A lone aspartate is the only acidic residue in this site on Cu-Zn superoxide dismutase from Mucorales, a surface built mostly from loops rich in serine, threonine and glycine.

The target reads: MRFSAIAFAVASATVSLASAQSISAVAYLNSSSVNGLVYFYQENFDSPTRIIANITGLTAGEHGIHIHQFGDLSNGCTSTGSHYNPFNMTHGGPDASERHVGDLGNIVVDNTTGLALLNITSDYVKLKHHTSVIGRAVVVHSDRDDYGLGGSPLSNTTGNAGSRVACGVIGYSSTA

Our 77-residue starting minibinder reads: MNPYEKAVYALRNAPLENVLEISVAAIKNGLFQFMEVQGAGMYLKKHGQKEKLKILLDVALKDPRFDMYKDQLEKLQ

Here is the predicted structure of the unmutated complex.
């Protein structure tokens, strides 16, 4: 009586799936009167990026908010340069197909609380890509972004948003 | 406002006939960054100001601060 042990060489292809790595980033905006945090969350490499901002100290109304090219704060917010524009487009609103990568639109102040909140998703903002916004800067402005529709000499480049009232460098977050 | 912000405010509110003078003065004093130069150029182009646009771009293209933007500035012509 013989038991035939058929040794199946099961090639256990242990497929080590590289874990989809979510990426979180934060910019701390700190000035004498305007302070806040801007959070970035990208679930995986090709996902849209969720952008959530909480800012205090802004005057009533709408304020342009953008990602600028340089995380260089050596001359306040001026050294952050232009809107981040790796694809060489004109300025637009946050939902326009023709816009800078850094065009996040407006953050709006709640006149009762003085708190400004933003909660958007962007297909253009990336955290892990050759156009990554890591190491660049968030800048909030004194005035409304006109989405390129205002007819000013500055509408199609800055959104006519005025002065830079606070800025912060975008870095990887210590929290998820 | 600092001098950069004053120059930006001047351009923001400029009537068409003043755009070139304001912009050239701001560039030569080192006050404009690229977006202000590009904005003035696009505005002059939109309003058919071909000769003024050429003058603006000639001034901007000679400024080494804008060397990294040369292709974008030339595209305005």
């Amino acid at each position: 009586m013989r038991f035939s042990a058929i040794a199946f060489a099961v090639a256990s292809a242990t497929v080590s799936l590289a874990s989809a790595q979510s990426i979180s980033a934060v910019a701390y905006l700190n000035s004498s009167s305007v302070n806040g945090l801007v959070y970035f969350y990208q679930e995986n490499f090709d996902s849209p990026t969720r952008i959530i901002a909480n800012i205090t100290g802004l005057t009533a109304g709408e304020h342009g908010i953008h990602i600028h090219q340089f995380g260089d704060l050596s001359n306040g917010c001026t050294s952050t340069g232009s809107h981040y524009n790796p694809f060489n487009m004109t300025h637009g609103g946050p939902d326009a197909s023709e816009r800078h990568v850094g065009d996040l639109g407006n953050i709006v102040v709640d006149n009762t609380t003085g708190l400004a909140l933003l909660n958007i998703t962007s297909d253009y903002v990336k955290l892990k890509h050759h156009t990554s916004v890591i190491g660049r800067a968030v800048v909030v402005h004194s005035d409304r972004d006109d989405y390129g529709l205002g007819g000013s000499p500055l509408s199609n480049t800055t959104g006519n948003a005025g002065s830079r009232v606070a800025c912060g460098v975008i870095g990887y977050s210590s929290t998820a | 406002m600092n001098p950069y912000e004053k120059a930006v405010y001047a351009l923001r509110n400029a009537p068409l006939e003043n755009v070139l003078e304001i912009s050239v003065a701001a560039i030569k004093n080192g006050l404009f960054q690229f977006m202000e130069v590009q904005g003035a150029g696009m505005y002059l182009k939109k309003h058919g100001q071909k000769e003024k646009l050429k003058i603006l771009l000639d001034v901007a293209l000679k400024d080494p601060r804008f060397d990294m933007y040369k292709d974008q500035l030339e595209k305005l012509q």

All structures and verdicts on binding here are computed, not measured.

At the start, binder R12, in helix 1, forms a salt bridge with that aspartate, target D143. Binder helix 3 lies against the loops carrying target S82 and T157. Each candidate is made from the working design, the best one so far.

Which direction does predicted binding move with Q38L and Y43R? Downward, so both are dropped. The binder adopts another pose, in which position 38 of helix 3 trades target T157 for M89 and Y124. Binder R43 finds no lasting partner, whereas the tyrosine lay against target S152 and P153. We cannot apportion blame between the mutations.

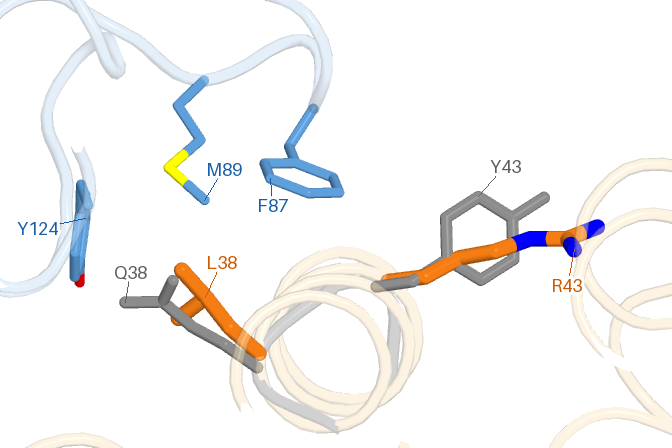
Q38L and Y43R near target F87, M89 and Y124, with the old binder laid onto the new pose, old side chains gray, new ones orange and target residues blue. Here and below, any dashes link polar atoms that lie close in one sampled model; only those that persist from model to model count as bonds in the text.

True or false: Y43T would favor binding? False; predicted binding is about the same, and the tyrosine stays. Threonine loses target S152 but still meets P153, suggesting that the large ring is dispensable.

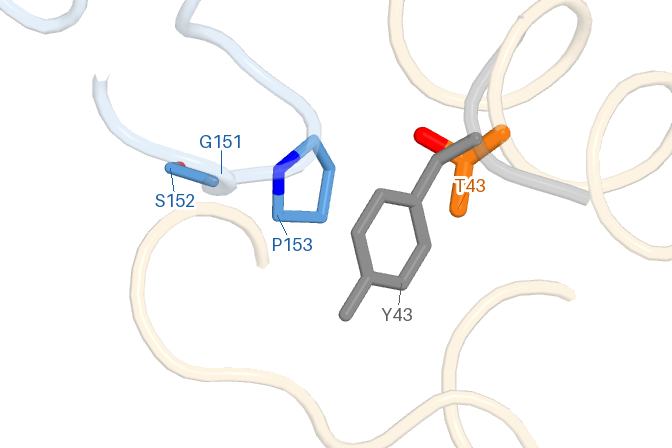
Y43T beside target G151, S152 and P153.

What is your call on Q38Y: keep, cut, or indifferent? Cut; modelled binding worsens. Both side chains rest against target T157, so the contacts do not explain the loss. A bulky ring may suit this polar loop less well than an amide.

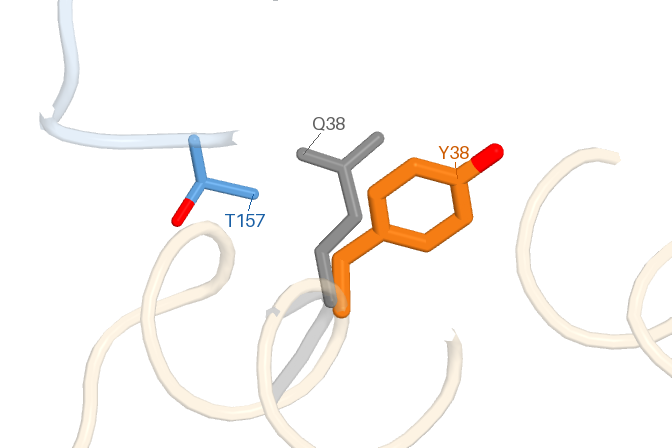
Q38Y beside target T157.

Would you call M42T a stronger or weaker binder? Weaker, by prediction, so methionine stays. From helix 3 it reaches target T90 and N156, while threonine only grazes N156. The short, branched side chain probably cannot span the gap.

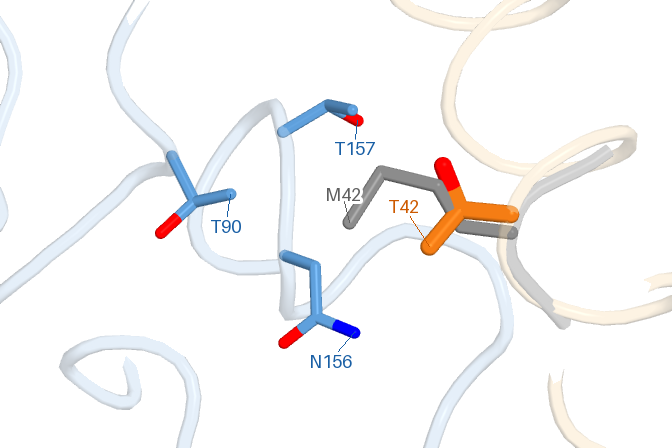
M42T with target T90, N156 and T157.

Tighter or looser binding after M35D? Tighter, as computed, and this becomes the working design. The methionine in helix 3 lay against target S82, H83, T157 and T158, with a backbone hydrogen bond to T157. Aspartate preserves most of that and adds hydrogen bonds to target S82 and the H83 backbone. A compact carboxylate plausibly suits loops that offer hydroxyl and backbone amide donors.

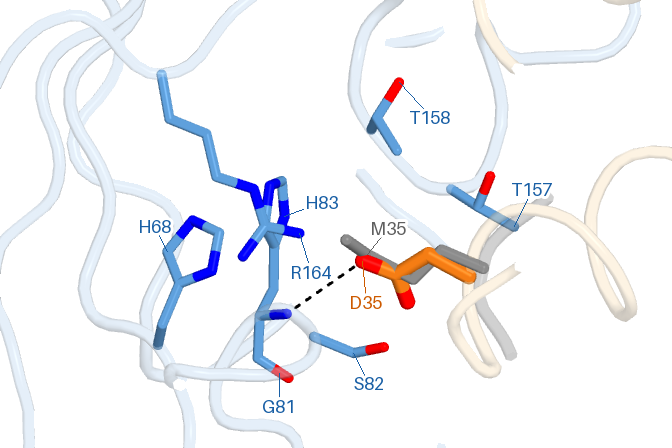
M35D among target residues including S82, H83, T157, T158 and R164.

Which way does predicted binding move with L31E? Upward, and the mutation is carried forward. Neither residue at this binder loop position holds a contact with the target, and binder R12 even loses its backbone hydrogen bond to target S152. The contacts leave this gain unexplained.

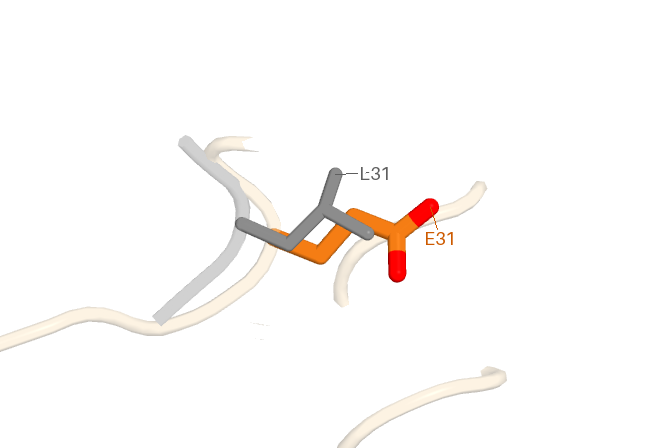
L31E, with no target residue close enough to be drawn.

True or false: E5V with L11N would favor binding? False; predicted binding falls sharply, and both are discarded. In helix 1, binder E5 sat against target S163, and binder L11 against target P153 and L154. The candidate cannot be placed reliably, so we have no new contacts to read. A polar amide may fit that hydrophobic patch poorly, but either mutation could be responsible.

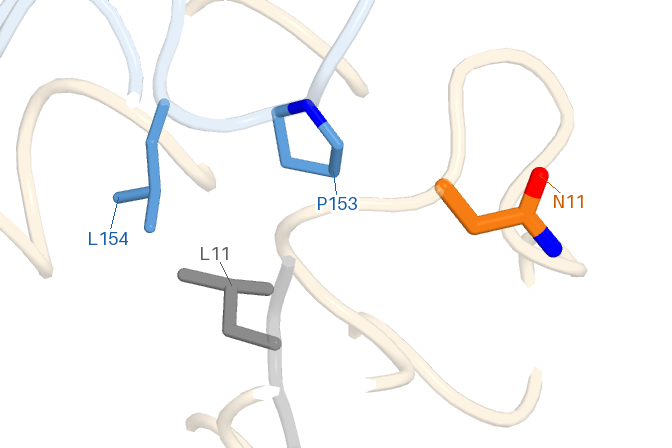
L11N near target P153 and L154, with the candidate laid onto the earlier design's pose.

Your call on Y4H with L11I: keep, cut, or indifferent? Keep; modelled binding improves, and both join the working design. In helix 1, histidine retains the tyrosine's contact with target T78 but gives up packing and hydrogen bonding with target R164. Isoleucine covers target P153 and L154 as leucine did. Binder R12 regains its backbone bond to target S152 and now leans on L154. Neither mutation can be credited alone.

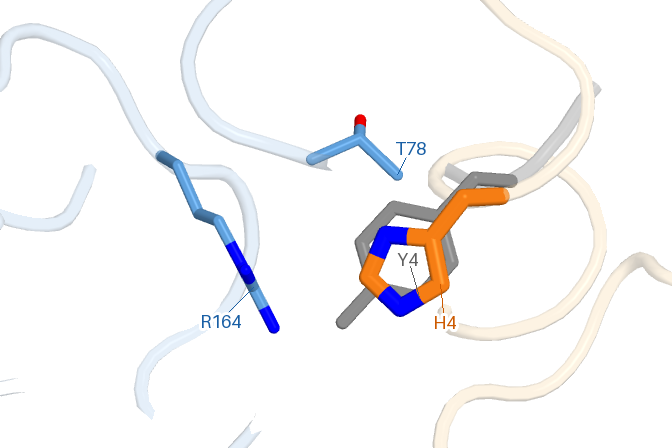
Y4H beside target T78 and R164.

Would H4Q make a stronger or weaker binder? Much weaker, by prediction, so histidine remains. Glutamine has no settled hold on the target, and the losses spread: binder E5 leaves target S163, and binder D35 loses backbone-involving hydrogen bonds with target S82 and H83. Tyrosine and histidine both reached target T78, so a ring here may steady the wider interface.

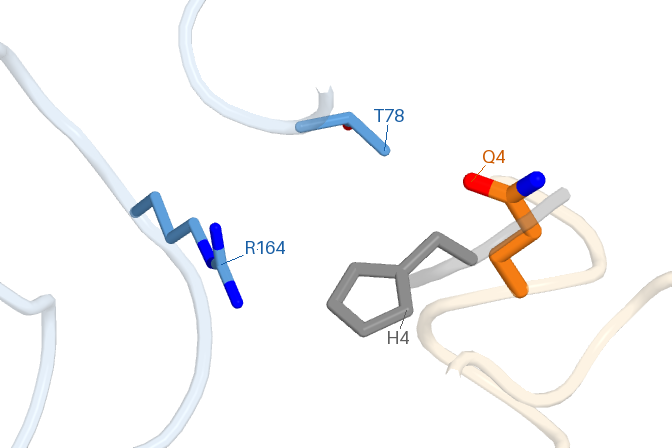
H4Q beside target T78 and R164.

Tighter or looser after Q72N? Neither, really, as computed, and glutamine stays. The shorter amide in helix 5 still hydrogen-bonds to target N88 but no longer nestles against it. Binder K75 gains a hydrogen bond to that residue's backbone, which may compensate.

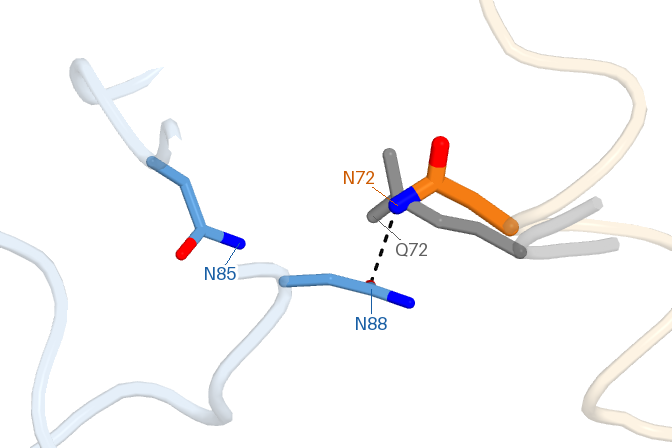
Q72N with target N85 and N88.

Which direction does predicted binding move with D35S? Steeply downward, so aspartate is retained. Serine preserves the hydrogen bonds to target S82 and T157, but loses the bond to the target's H83 backbone and the snug fit against S82 and T158. Polarity alone seems insufficient; the carboxylate's reach or charge probably matters.

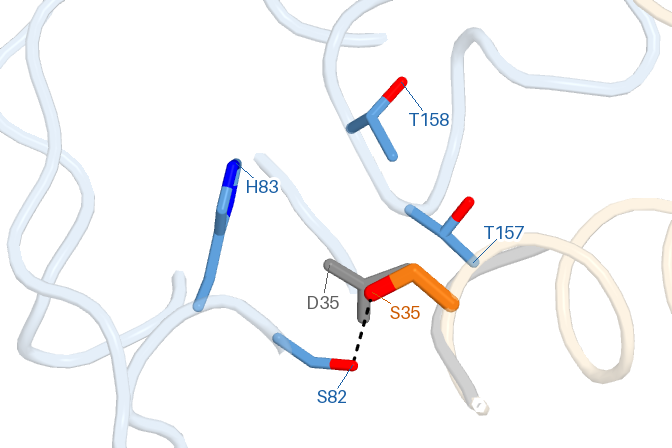
D35S among target S82, H83, T157 and T158.

True or false: Q33T would favor binding? False; modelled binding is essentially unaffected, and the working design stands. This binder loop residue swaps target T78 for contact with G81 and a hydrogen bond to S82. Binder H4 picks up target R164 and binder F34 gains a backbone bond to target S82, while binder M42 loses target T90. The exchanges appear to balance.

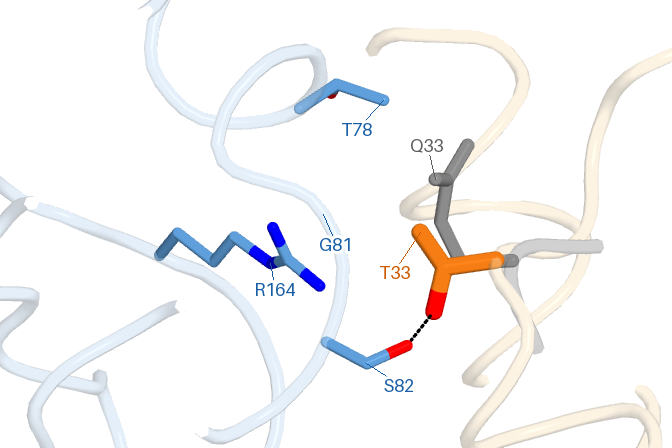
Q33T with target T78, G81, S82 and R164.

Keep, cut, or indifferent on F34S? Indifferent; predicted binding is flat, so it is not adopted. Phenylalanine in helix 3 only brushed target S82, and serine hydrogen-bonds to it. Binder N2 and Q33 gain bonds to target T78, but binder D35 loses one to target S82, binder Q72 loses one to target N88, and binder Q38 leaves target T157. A new hydrogen bond need not bring a net gain.

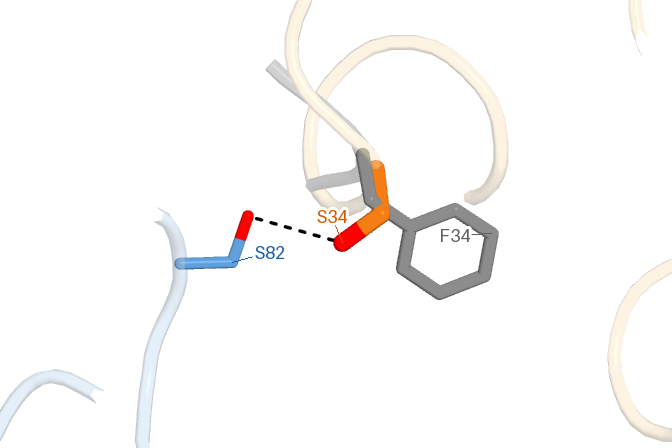
F34S beside target S82.

Stronger or weaker with Q38N? Neither; computed binding is comparable, and glutamine stays. Asparagine still meets target T157. Binder N2 and Q33 again gain bonds to target T78, while binder D35 loses one to target S82. Set beside the tyrosine result, this suggests that a modest amide of either length fits.

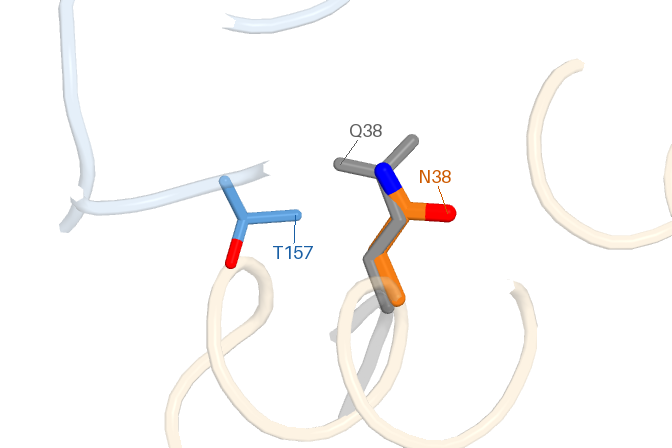
Q38N beside target T157.

Tighter or looser after E5L? Far looser, by prediction, and it is rejected. Leucine still touches target S163, binder Y9 gains a hydrogen bond to target D143, and binder D35 gains a salt bridge to target R164. Yet binder H4 leaves target T78, and binder R12 loses its contact with target L154 and a hydrogen bond to N160. Glutamate may help seat helix 1 on this polar surface, which would also fit the poor candidate containing E5V.

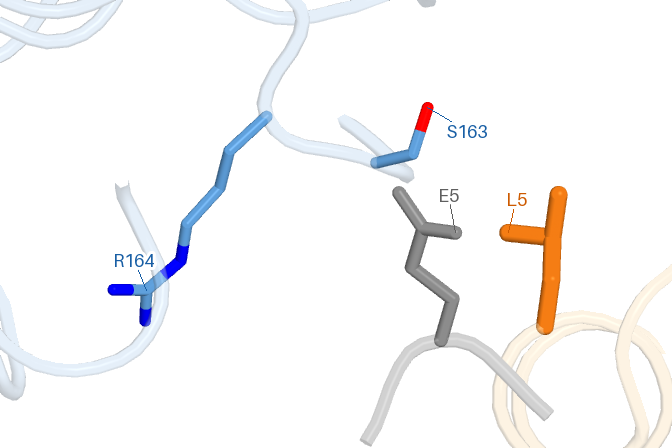
E5L with target S163 and R164.

The best design overall carries Y4H, L11I, L31E and M35D, and is predicted to bind far better than the start: MNPHEKAVYAIRNAPLENVLEISVAAIKNGEFQFDEVQGAGMYLKKHGQKEKLKILLDVALKDPRFDMYKDQLEKLQ

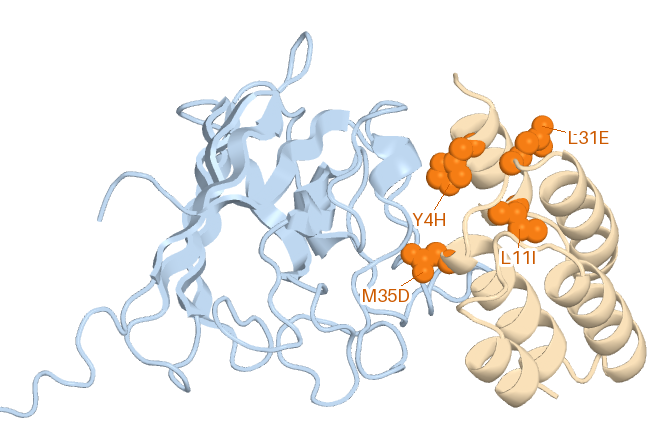
The final complex, with the target pale blue, the binder pale orange and side chains that differ from the start as orange spheres.

So what does this target want from a binder? In helix 1, the predictions favor a ring at position 4 against target T78, glutamate at 5 beside target S163, and an aliphatic side chain at 11 over target P153 and L154. Binder R12 engages target D143 and N160, though no replacement tests its importance. In helix 3 they favor aspartate at 35 for target S82 and H83, a modest amide at 38, and methionine's reach at 42. Glutamate at binder position 31 is favored without an evident contact, while 33, 34, 43 and 72 each tolerate a smaller polar residue.

The predictions advise against glutamine at binder position 4, a hydrophobic residue at 5, serine at 35, a bulky ring at 38 and a short side chain at 42.